Minibinder designs against a DUF3795 domain-containing protein from Erysipelotrichaceae

The starting design was a helical minibinder of 91 residues that lay against the C-terminal end of a DUF3795 domain-containing protein from Erysipelotrichaceae and a second, helical stretch of the same chain. Nothing was measured in the lab: every structure and every effect described here was computed.

Target sequence: MNEKDVIENVGRCGKICTFCKDAAFCRGCGSTSAECAKHLTREGCYQYHCSKQKGLAGCWECDDAPCDMDVFSKDNNIRYRAFVRFAKYEGVEELGKCVFQNMIHGIRYGEGKDYDQFDSEEKVVQLLTKHYLSDD

Starting design: MSIEEELRIAAELIEEVEEVDESNDQAARERLLGRAEERMPETTNKDLKILYLFMVMAVESMLRGKRMGSSDFPFPYRFLFRMMRRARRSQ

In silico complex, binder last:
């Protein structure tokens, strides 16, 4: 897995599809041949439909992101609220680079793991940028 | 603009962040938020872009009633001081 594999596979909500448990079968919501596994459920994916209806490449292009809907609901998804907020200001490519640098330094991406240990979006951004920022 | 001048500007803004936290002045917080957001695209230094993002997040938290001095905010000062040391060594 290289940096390009991460950067080119960021879903519309800011999730990194490369690290998804369904990555073997799902090509992410940015592909024309496969949709996110969440999208295939009866409930669907709010972020996919909303961003697509607005003509956006992803939620980081939306002035209201992070909203309070679905993936971005408060108190349940602080990590993804922080991810889309970061991508909104710094860019989706930079989000991917940060996650890649963290991965090669042993930071675990999985839900409930290292990115989910915080009670604020600011702390998530601090971890997200830990190995991306220049050394002293 | 030189990196030393960019760091001086950033240091001035970080001092202002502290002032608007203590004063509880919501109008000043709104103005400072706008200034930090304006500085972000004006720099090509990735570390300064991240520092300005932390300033934006700090001021947004104040607008929601949170205070500086929690564990969430010591990070911007560390990066600012680190970058200032690098700028002085490059003179």
């Amino acid at each position: 897995m290289n940096e390009k594999d991460v950067i080119e596979n960021v879903g519309r909500c800011g999730k990194i599809c490369t690290f998804c448990k369904d990555a073997a079968f799902c090509r992410g919501c940015g592909s024309t041949s496969a949709e996110c596994a969440k999208h295939l459920t009866r409930e669907g994916c709010y972020q996919y439909h909303c961003s697509k209806q607005k003509g956006l490449a992803g939620c980081w292009e939306c002035d209201d992101a992070p909203c309070d809907m679905d993936v971005f609901s408060k108190d349940n998804n602080i990590r993804y609220r922080a991810f889309v907020r970061f991508a909104k200001y710094e860019g989706v490519e930079e989000l991917g680079k940060c996650v890649f640098q963290n991965m090669i330094h042993g930071i675990r991406y999985g839900e409930g793991k290292d990115y989910d240990q915080f009670d604020s979006e600011e702390k998530v951004v601090q971890l997200l940028t830990k190995h991306y920022l220049s050394d002293d | 603009m030189s990196i030393e001048e960019e760091l001086r500007i950033a240091a001035e803004l970080i001092e202002e962040v502290e002032e608007v936290d203590e004063s509880n002045d919501q109008a000043a917080r709104e103005r400072l938020l706008g200034r930090a957001e304006e500085r972000m695209p004006e720099t090509t230094n990735k570390d300064l872009k991240i520092l300005y993002l932390f300033m934006v997040m700090a001021v947004e938290s104040m607008l929601r009633g949170k205070r500086m001095g929690s564990s969430d905010f010591p990070f911007p000062y560390r990066f600012l001081f680190r970058m200032m040391r690098r700028a002085r060594r490059s003179q």

Binder helix 3 supplied most of the interface, laying Ile50, Leu53, Phe54, Val56 and Met57 against the target's helices around Tyr89 and Val125. Helix 2 touched target Tyr89, and helix 4 reached target Lys123, Gln126 and the tail from Leu133 to Asp136. Each design was made from the best one so far, called the template, and compared with it. All changes were in the binder.

Design 1. Met57Gln was predicted to be deleterious. In the template, Met57 of helix 3 lay against target Arg85, Glu122 and Val125, whereas the variant could not be placed on the target with confidence. Glutamine has a similar length but ends in a polar amide, which probably suited valine and the hydrocarbon stems of the charged residues less well.

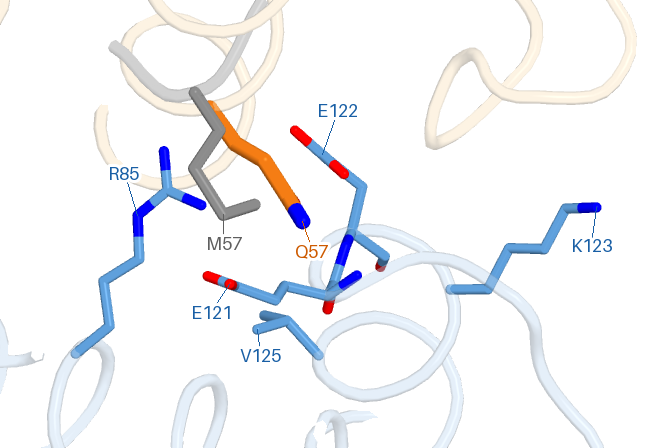
Met57Gln overlaid on the template's pose near target Arg85, Glu122 and Val125, with the old side chain gray, the new one orange and target residues blue. Here and below, any dashes link polar atoms that lie close in one sampled model; a bond that most other predictions lack is treated as absent in the text.

Design 2. Lys46Met + Ser71Thr also had a deleterious predicted effect. Lys46 of helix 3 had rested on target Tyr132 and hydrogen-bonded to its backbone, while Ser71 of helix 4 only grazed target Lys123. No reliable pose emerged. Methionine cannot donate that hydrogen bond, a plausible cause, though the two changes were not separated.

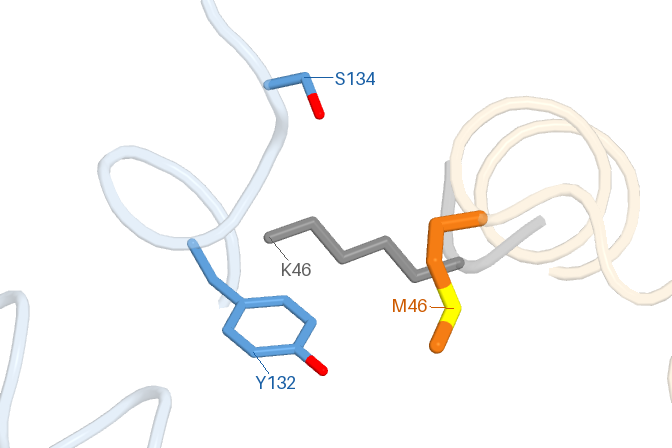
Lys46Met superposed on the template's pose, with target Tyr132 and Ser134.

Design 3. Ser61Val was predicted to be deleterious. The hydroxyl of Ser61, in helix 3, had hydrogen-bonded to target Glu122. Valine would put a branched, nonpolar group beside that carboxylate with no bond to offer, which may explain why the complex became uncertain.

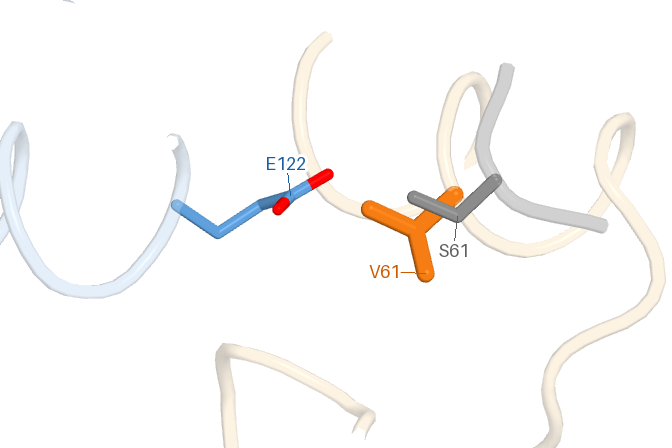
Ser61Val laid over the template's pose beside target Glu122.

Design 4. For Met40Tyr + Met57Gln, the prediction was again deleterious. Met40 of helix 2 had leaned on target Tyr89, and the variant had no dependable pose. Met57Gln had already been unfavorable alone, so this design said little about tyrosine at position 40, except that it did not rescue the loss.

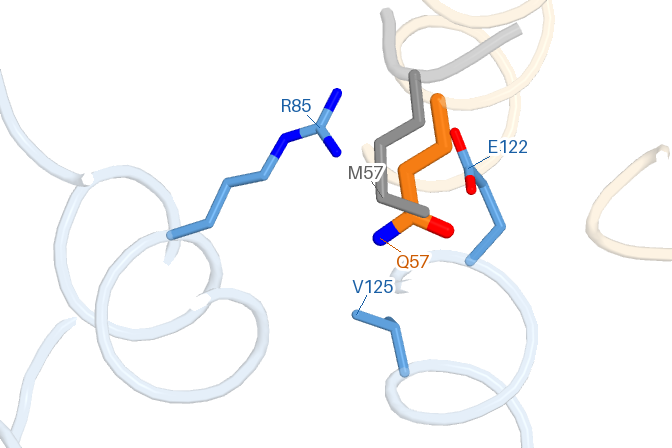
Met57Gln overlaid on the template's pose among target Arg85, Glu122 and Val125.

Design 5. Met57Glu + Phe73Ile came out deleterious in the prediction. Phe73 of helix 4 had no lasting contact with the target, and the variant's placement was unresolved. Glutamate at 57 might have paired with target Arg85, but it would also bring negative charge close to target Glu122 and Val125. That seems the likelier problem, although Phe73Ile could have affected the binder's fold.

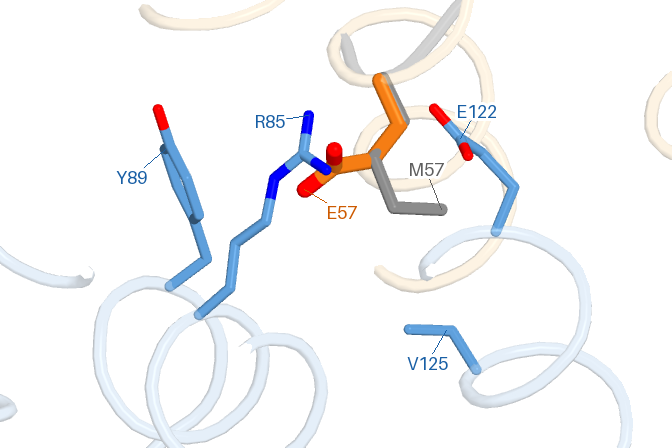
Met57Glu on the template's pose, with target Arg85, Tyr89, Glu122 and Val125.

Design 6. Glu60Phe was predicted to be deleterious. Glu60 of helix 3 had formed a salt bridge with target Arg85 and a hydrogen bond with target Tyr89. A phenyl ring can stack against either residue but can replace neither polar bond, and no convincing complex was obtained.

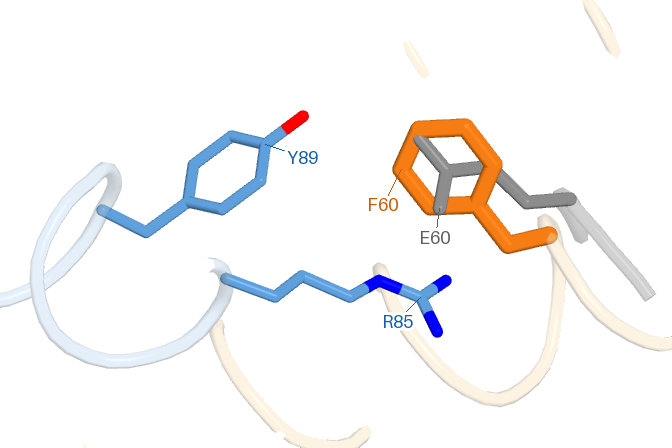
Glu60Phe superposed on the template's pose next to target Arg85 and Tyr89.

Design 7. Leu53Tyr + Asp72Asn was computed to be deleterious, with no trustworthy pose. Leu53 of helix 3 had nestled among target Phe86, Tyr89 and Glu90, and Asp72 of helix 4 had made a salt bridge with target Lys123. Tyrosine may have crowded the first site, while asparagine removed the charge at the second. Either could have been responsible.

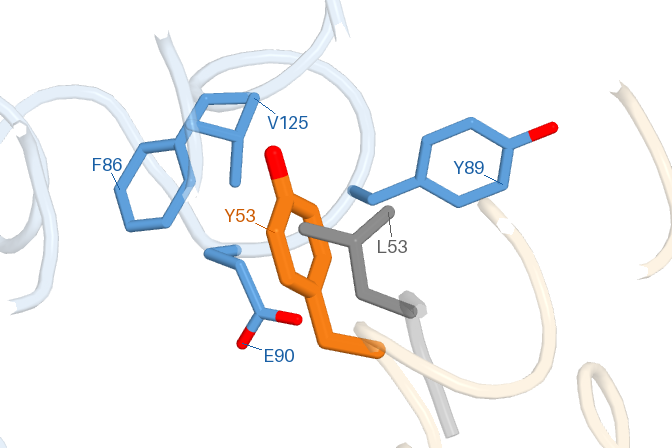
Leu53Tyr overlaid on the template's pose among target Phe86, Tyr89, Glu90 and Val125.

Design 8. Phe79Leu was predicted to be strongly beneficial, and this design became the template. Position 79 in helix 4 touched target Leu133 both before and after, so the contacts alone did not explain the gain. Perhaps the smaller side chain kept the hydrophobic pairing while letting helix 4 settle more comfortably against the target's tail.

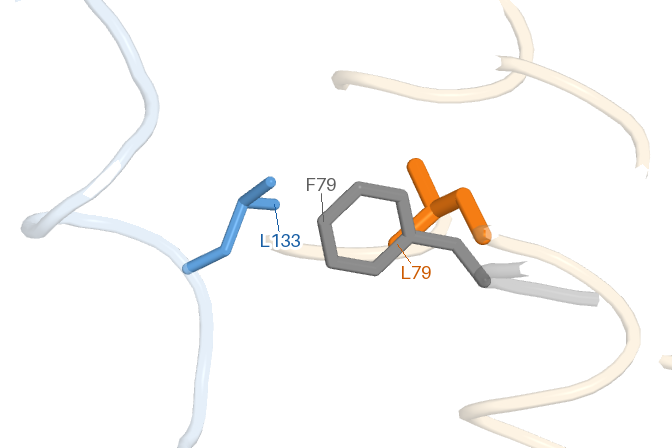
Phe79Leu beside target Leu133.

Design 9. Glu60Leu had a strongly deleterious predicted effect. In the new template, Glu60 still paired with target Arg85 and both bonded to and lay against target Tyr89. With leucine, the binder had no well-defined position. An aromatic and an aliphatic replacement had now each scored below glutamate, suggesting that the carboxylate was what mattered.

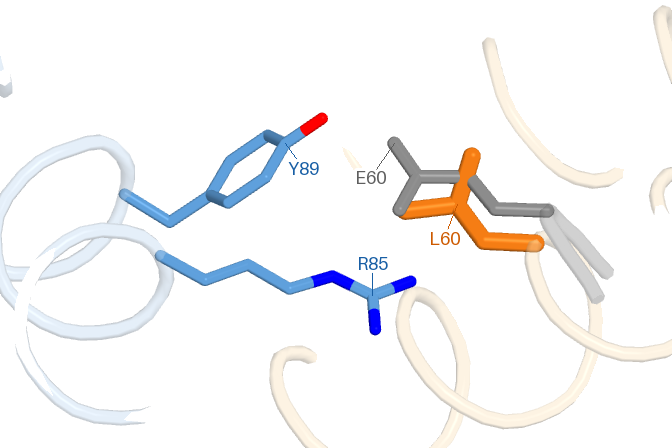
Glu60Leu laid over the template's pose near target Arg85 and Tyr89.

Design 10. Met57Arg + Arg86Ile was predicted to be strongly deleterious, and the pose became uncertain. Arginine at 57 would bring positive charge near target Arg85, in a spot methionine had filled without any. Binder Arg86, in helix 4, had hydrogen-bonded to the backbone of target Asp135, which an isoleucine side chain cannot do. The loss could not be divided between them.

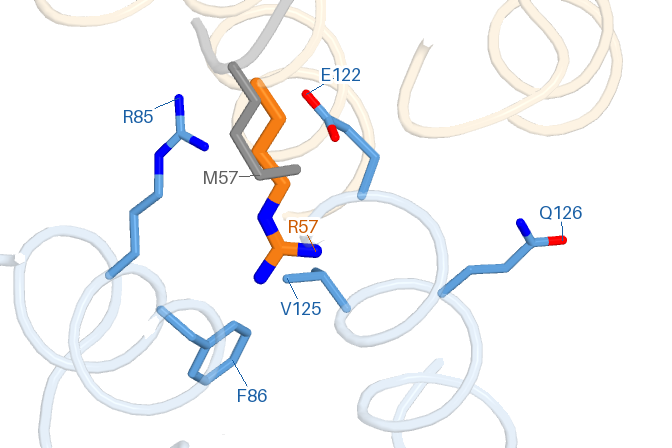
Met57Arg on the template's pose, with target Arg85, Phe86, Glu122, Val125 and Gln126.

Design 11. Val56Thr + Arg86Met likewise gave a strongly deleterious prediction, without a credible pose. Val56 of helix 3 had sat against target Tyr89, and threonine keeps that shape but swaps a methyl for a hydroxyl. Methionine at 86 would give up the bond to the backbone of target Asp135. Both designs lacking binder Arg86 fared badly, but each carried a second change.

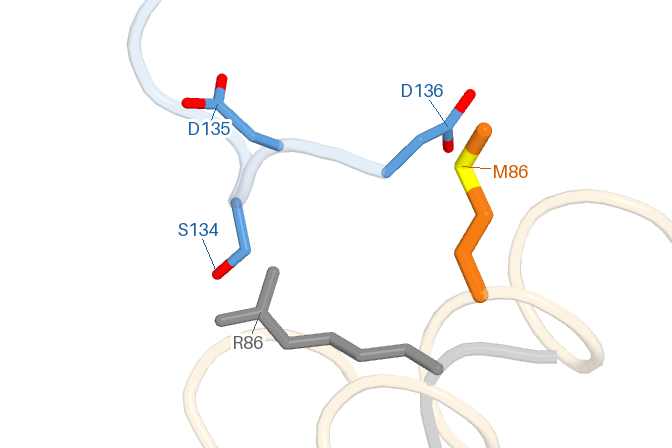
Arg86Met overlaid on the template's pose beside target Ser134, Asp135 and Asp136.

Design 12. Leu53Tyr, this time alone, was predicted to be strongly deleterious. The leucine's fit against target Phe86, Tyr89 and Glu90 gave way to an unresolved complex. This change was therefore enough to cause a loss without Asp72Asn, probably because a long, rigid phenol did not fit the space that leucine occupied.

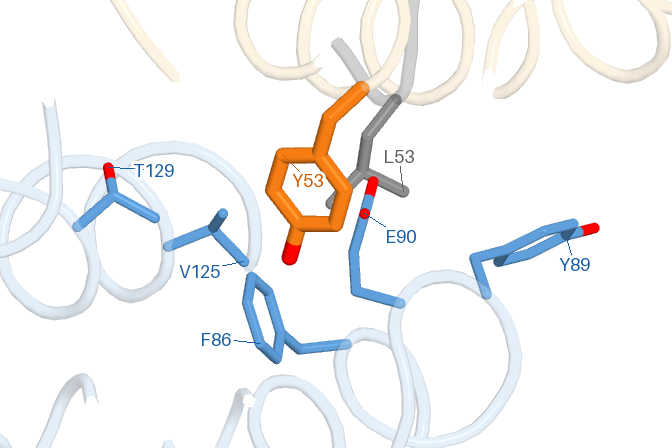
Leu53Tyr superposed on the template's pose, with target Phe86, Tyr89, Glu90, Val125 and Thr129.

Design 13. Phe54Leu + Arg85Lys was deleterious by prediction. Phe54 of helix 3 had spanned target Glu122, Val125 and Gln126, whereas leucine reached only Val125. In helix 4, binder Arg85 had formed a salt bridge with target Asp136, which lysine did not maintain despite its charge. Elsewhere, binder Met57 gained contact with target Glu121, and binder Glu37 stopped resting on target Tyr89. Both replacements are shorter, so lost reach at either site may have contributed.

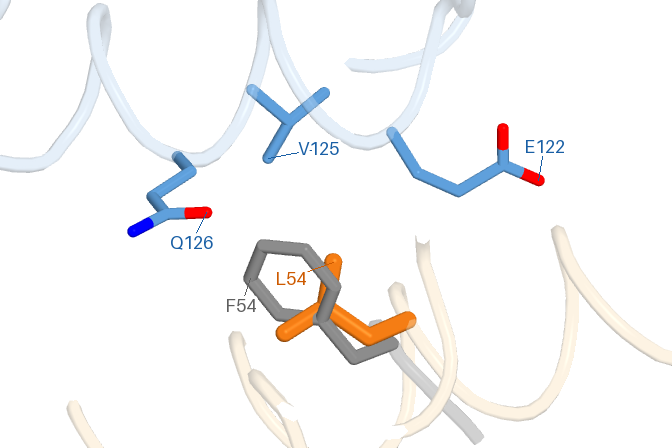
Phe54Leu with target Glu122, Val125 and Gln126.

Design 14. Met57Tyr + Phe73Asn was predicted to be strongly deleterious, and the binder could not be placed reliably. A rigid ring may have been unable to follow methionine's path between target Arg85, Glu122 and Val125. Phe73 had no persistent target contact, but a polar replacement could have disturbed the binder's own packing.

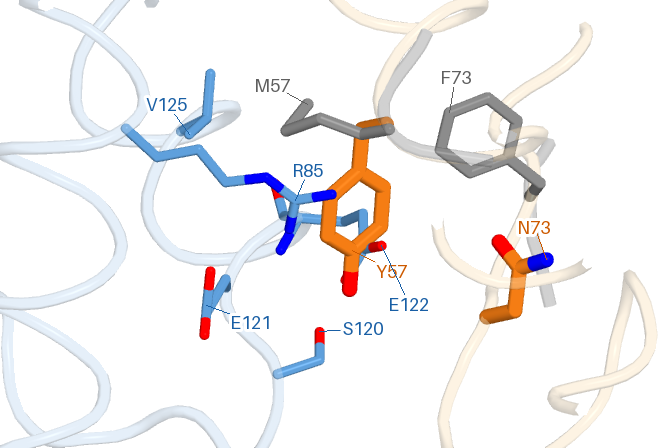
Met57Tyr + Phe73Asn overlaid on the template's pose, with target Arg85, Ser120, Glu121, Glu122 and Val125.

Design 15. Met40Ile + Pro76Lys had a beneficial predicted effect, and both changes entered the template. Ile40 lay on target Tyr89 as methionine had. Pro76 of helix 4 had made no regular contact, but Lys76 formed a salt bridge with target Glu122. Meanwhile, binder Ser61 lost its hydrogen bond to Glu122, and binder Ile50 lost contact with target Phe86 and Glu90. The new charge pair is an attractive explanation, and removing proline may have steadied the helix, but neither change was tested alone.

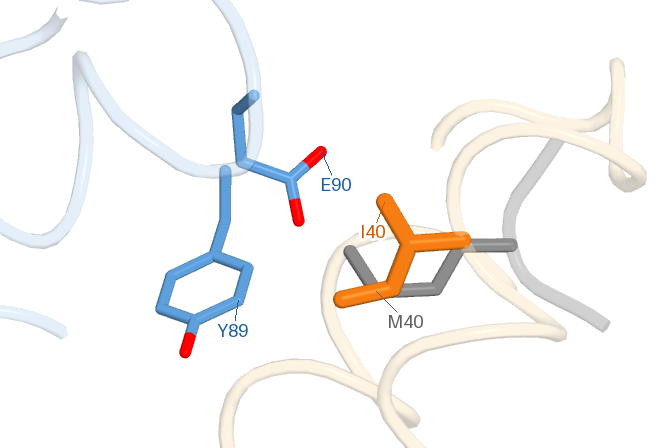
Met40Ile beside target Tyr89 and Glu90.

Design 16. Asp47Asn + Met57Glu was computed to be strongly deleterious, leaving no dependable pose. Asp47 of helix 3 had touched target Leu133 and Ser134 and hydrogen-bonded to both the backbone and side chain of Ser134. Asparagine is a weaker acceptor and might have loosened that hold. However, glutamate at 57 again put a charge into a packing site, so the effect of Asp47Asn remained unclear.

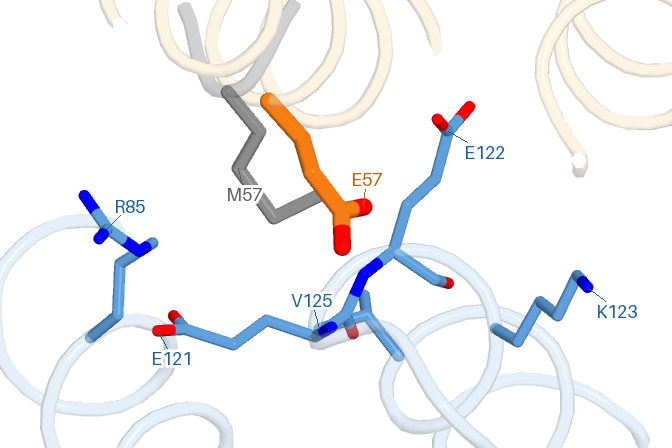
Met57Glu on the template's pose, with target Arg85, Glu121, Glu122, Lys123 and Val125.

Design 17. Glu15Arg + Ser71Asp was predicted to be beneficial, and the pair was carried forward. Neither position 15 in helix 1 nor position 71 in helix 4 held a steady target contact before or after, so the contacts did not account for the result. Longer-range attraction between Asp71 and target Lys123, or a more stable binder, is possible but unproven.

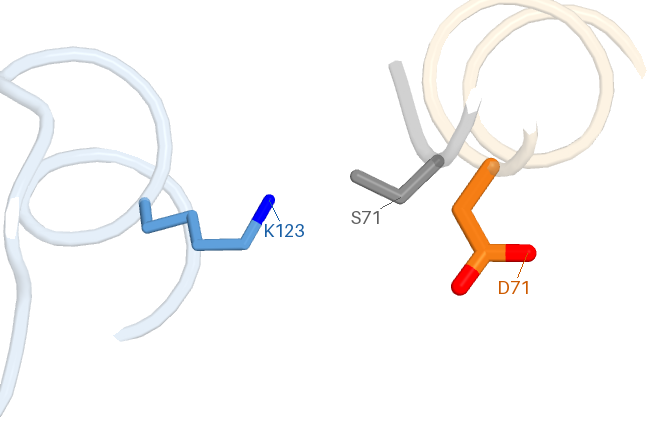
Ser71Asp with target Lys123.

Design 18. Ile40Leu + Arg85Met was predicted to be deleterious. Leucine preserved the contact with target Tyr89, whereas methionine at binder position 85 lost the salt bridge to target Asp136. That bridge had also disappeared in design 13, making it the likelier cause, although a poorer fit of Leu40 could not be excluded.

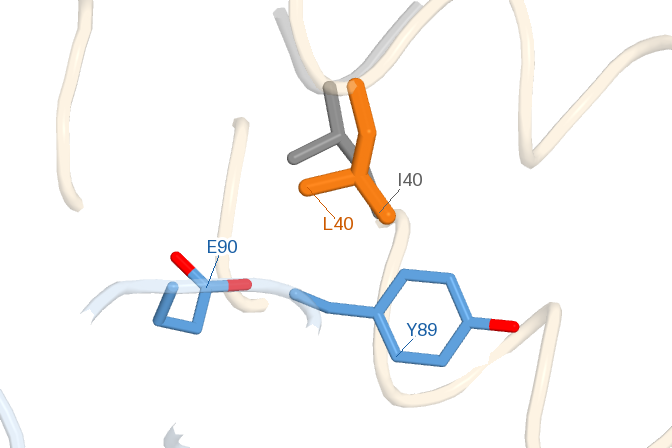
Ile40Leu next to target Tyr89 and Glu90.

The best design overall was design 17, which carried Glu15Arg + Met40Ile + Ser71Asp + Pro76Lys + Phe79Leu. Its interface was modelled with confidence and was predicted to be far better than that of the start.

Final design: MSIEEELRIAAELIREVEEVDESNDQAARERLLGRAEERIPETTNKDLKILYLFMVMAVESMLRGKRMGSDDFPFKYRLLFRMMRRARRSQ

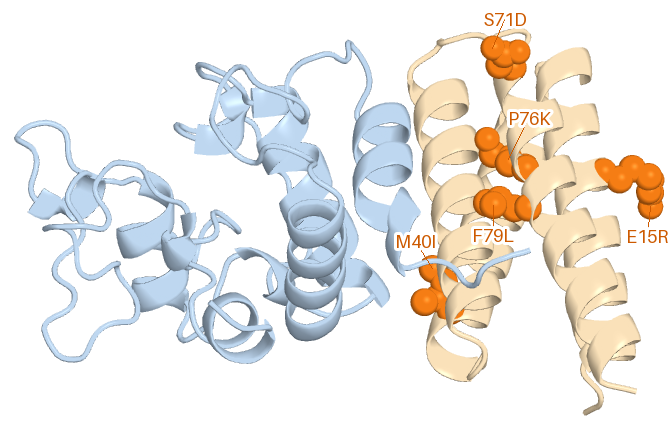
The whole final complex, with the target pale blue, the binder pale orange and the side chains that differ from the start as orange spheres.

For this target, the predictions favored a nonpolar face on binder helix 3 with closely matched side chains. The clearest cases were Leu53, against target Phe86, Tyr89 and Glu90, and Met57, between target Arg85, Glu122 and Val125. Tyrosine at 53 was disfavored, as was every design with a polar, charged or aromatic residue at 57, though only glutamine was tested alone there. Ile40 and Val56 on target Tyr89, and Phe54 across target Val125 and Gln126, completed the packing, with less direct evidence. Against target Leu133, leucine at 79 was strongly preferred to phenylalanine.

Around that core, the predictions favored polar partners: binder Glu60 for target Arg85, small polar Ser61 rather than valine, and probably Lys76 for target Glu122. The target's tail was held by binder Lys46 at Tyr132, Asp47 at Ser134, and the helix 4 arginines 82, 85, 86 and 89 along Ser134 to Asp136, although these were changed only in pairs or not at all. The main things to avoid were added bulk or polarity in the core and nonpolar replacements for the bonding residues around it.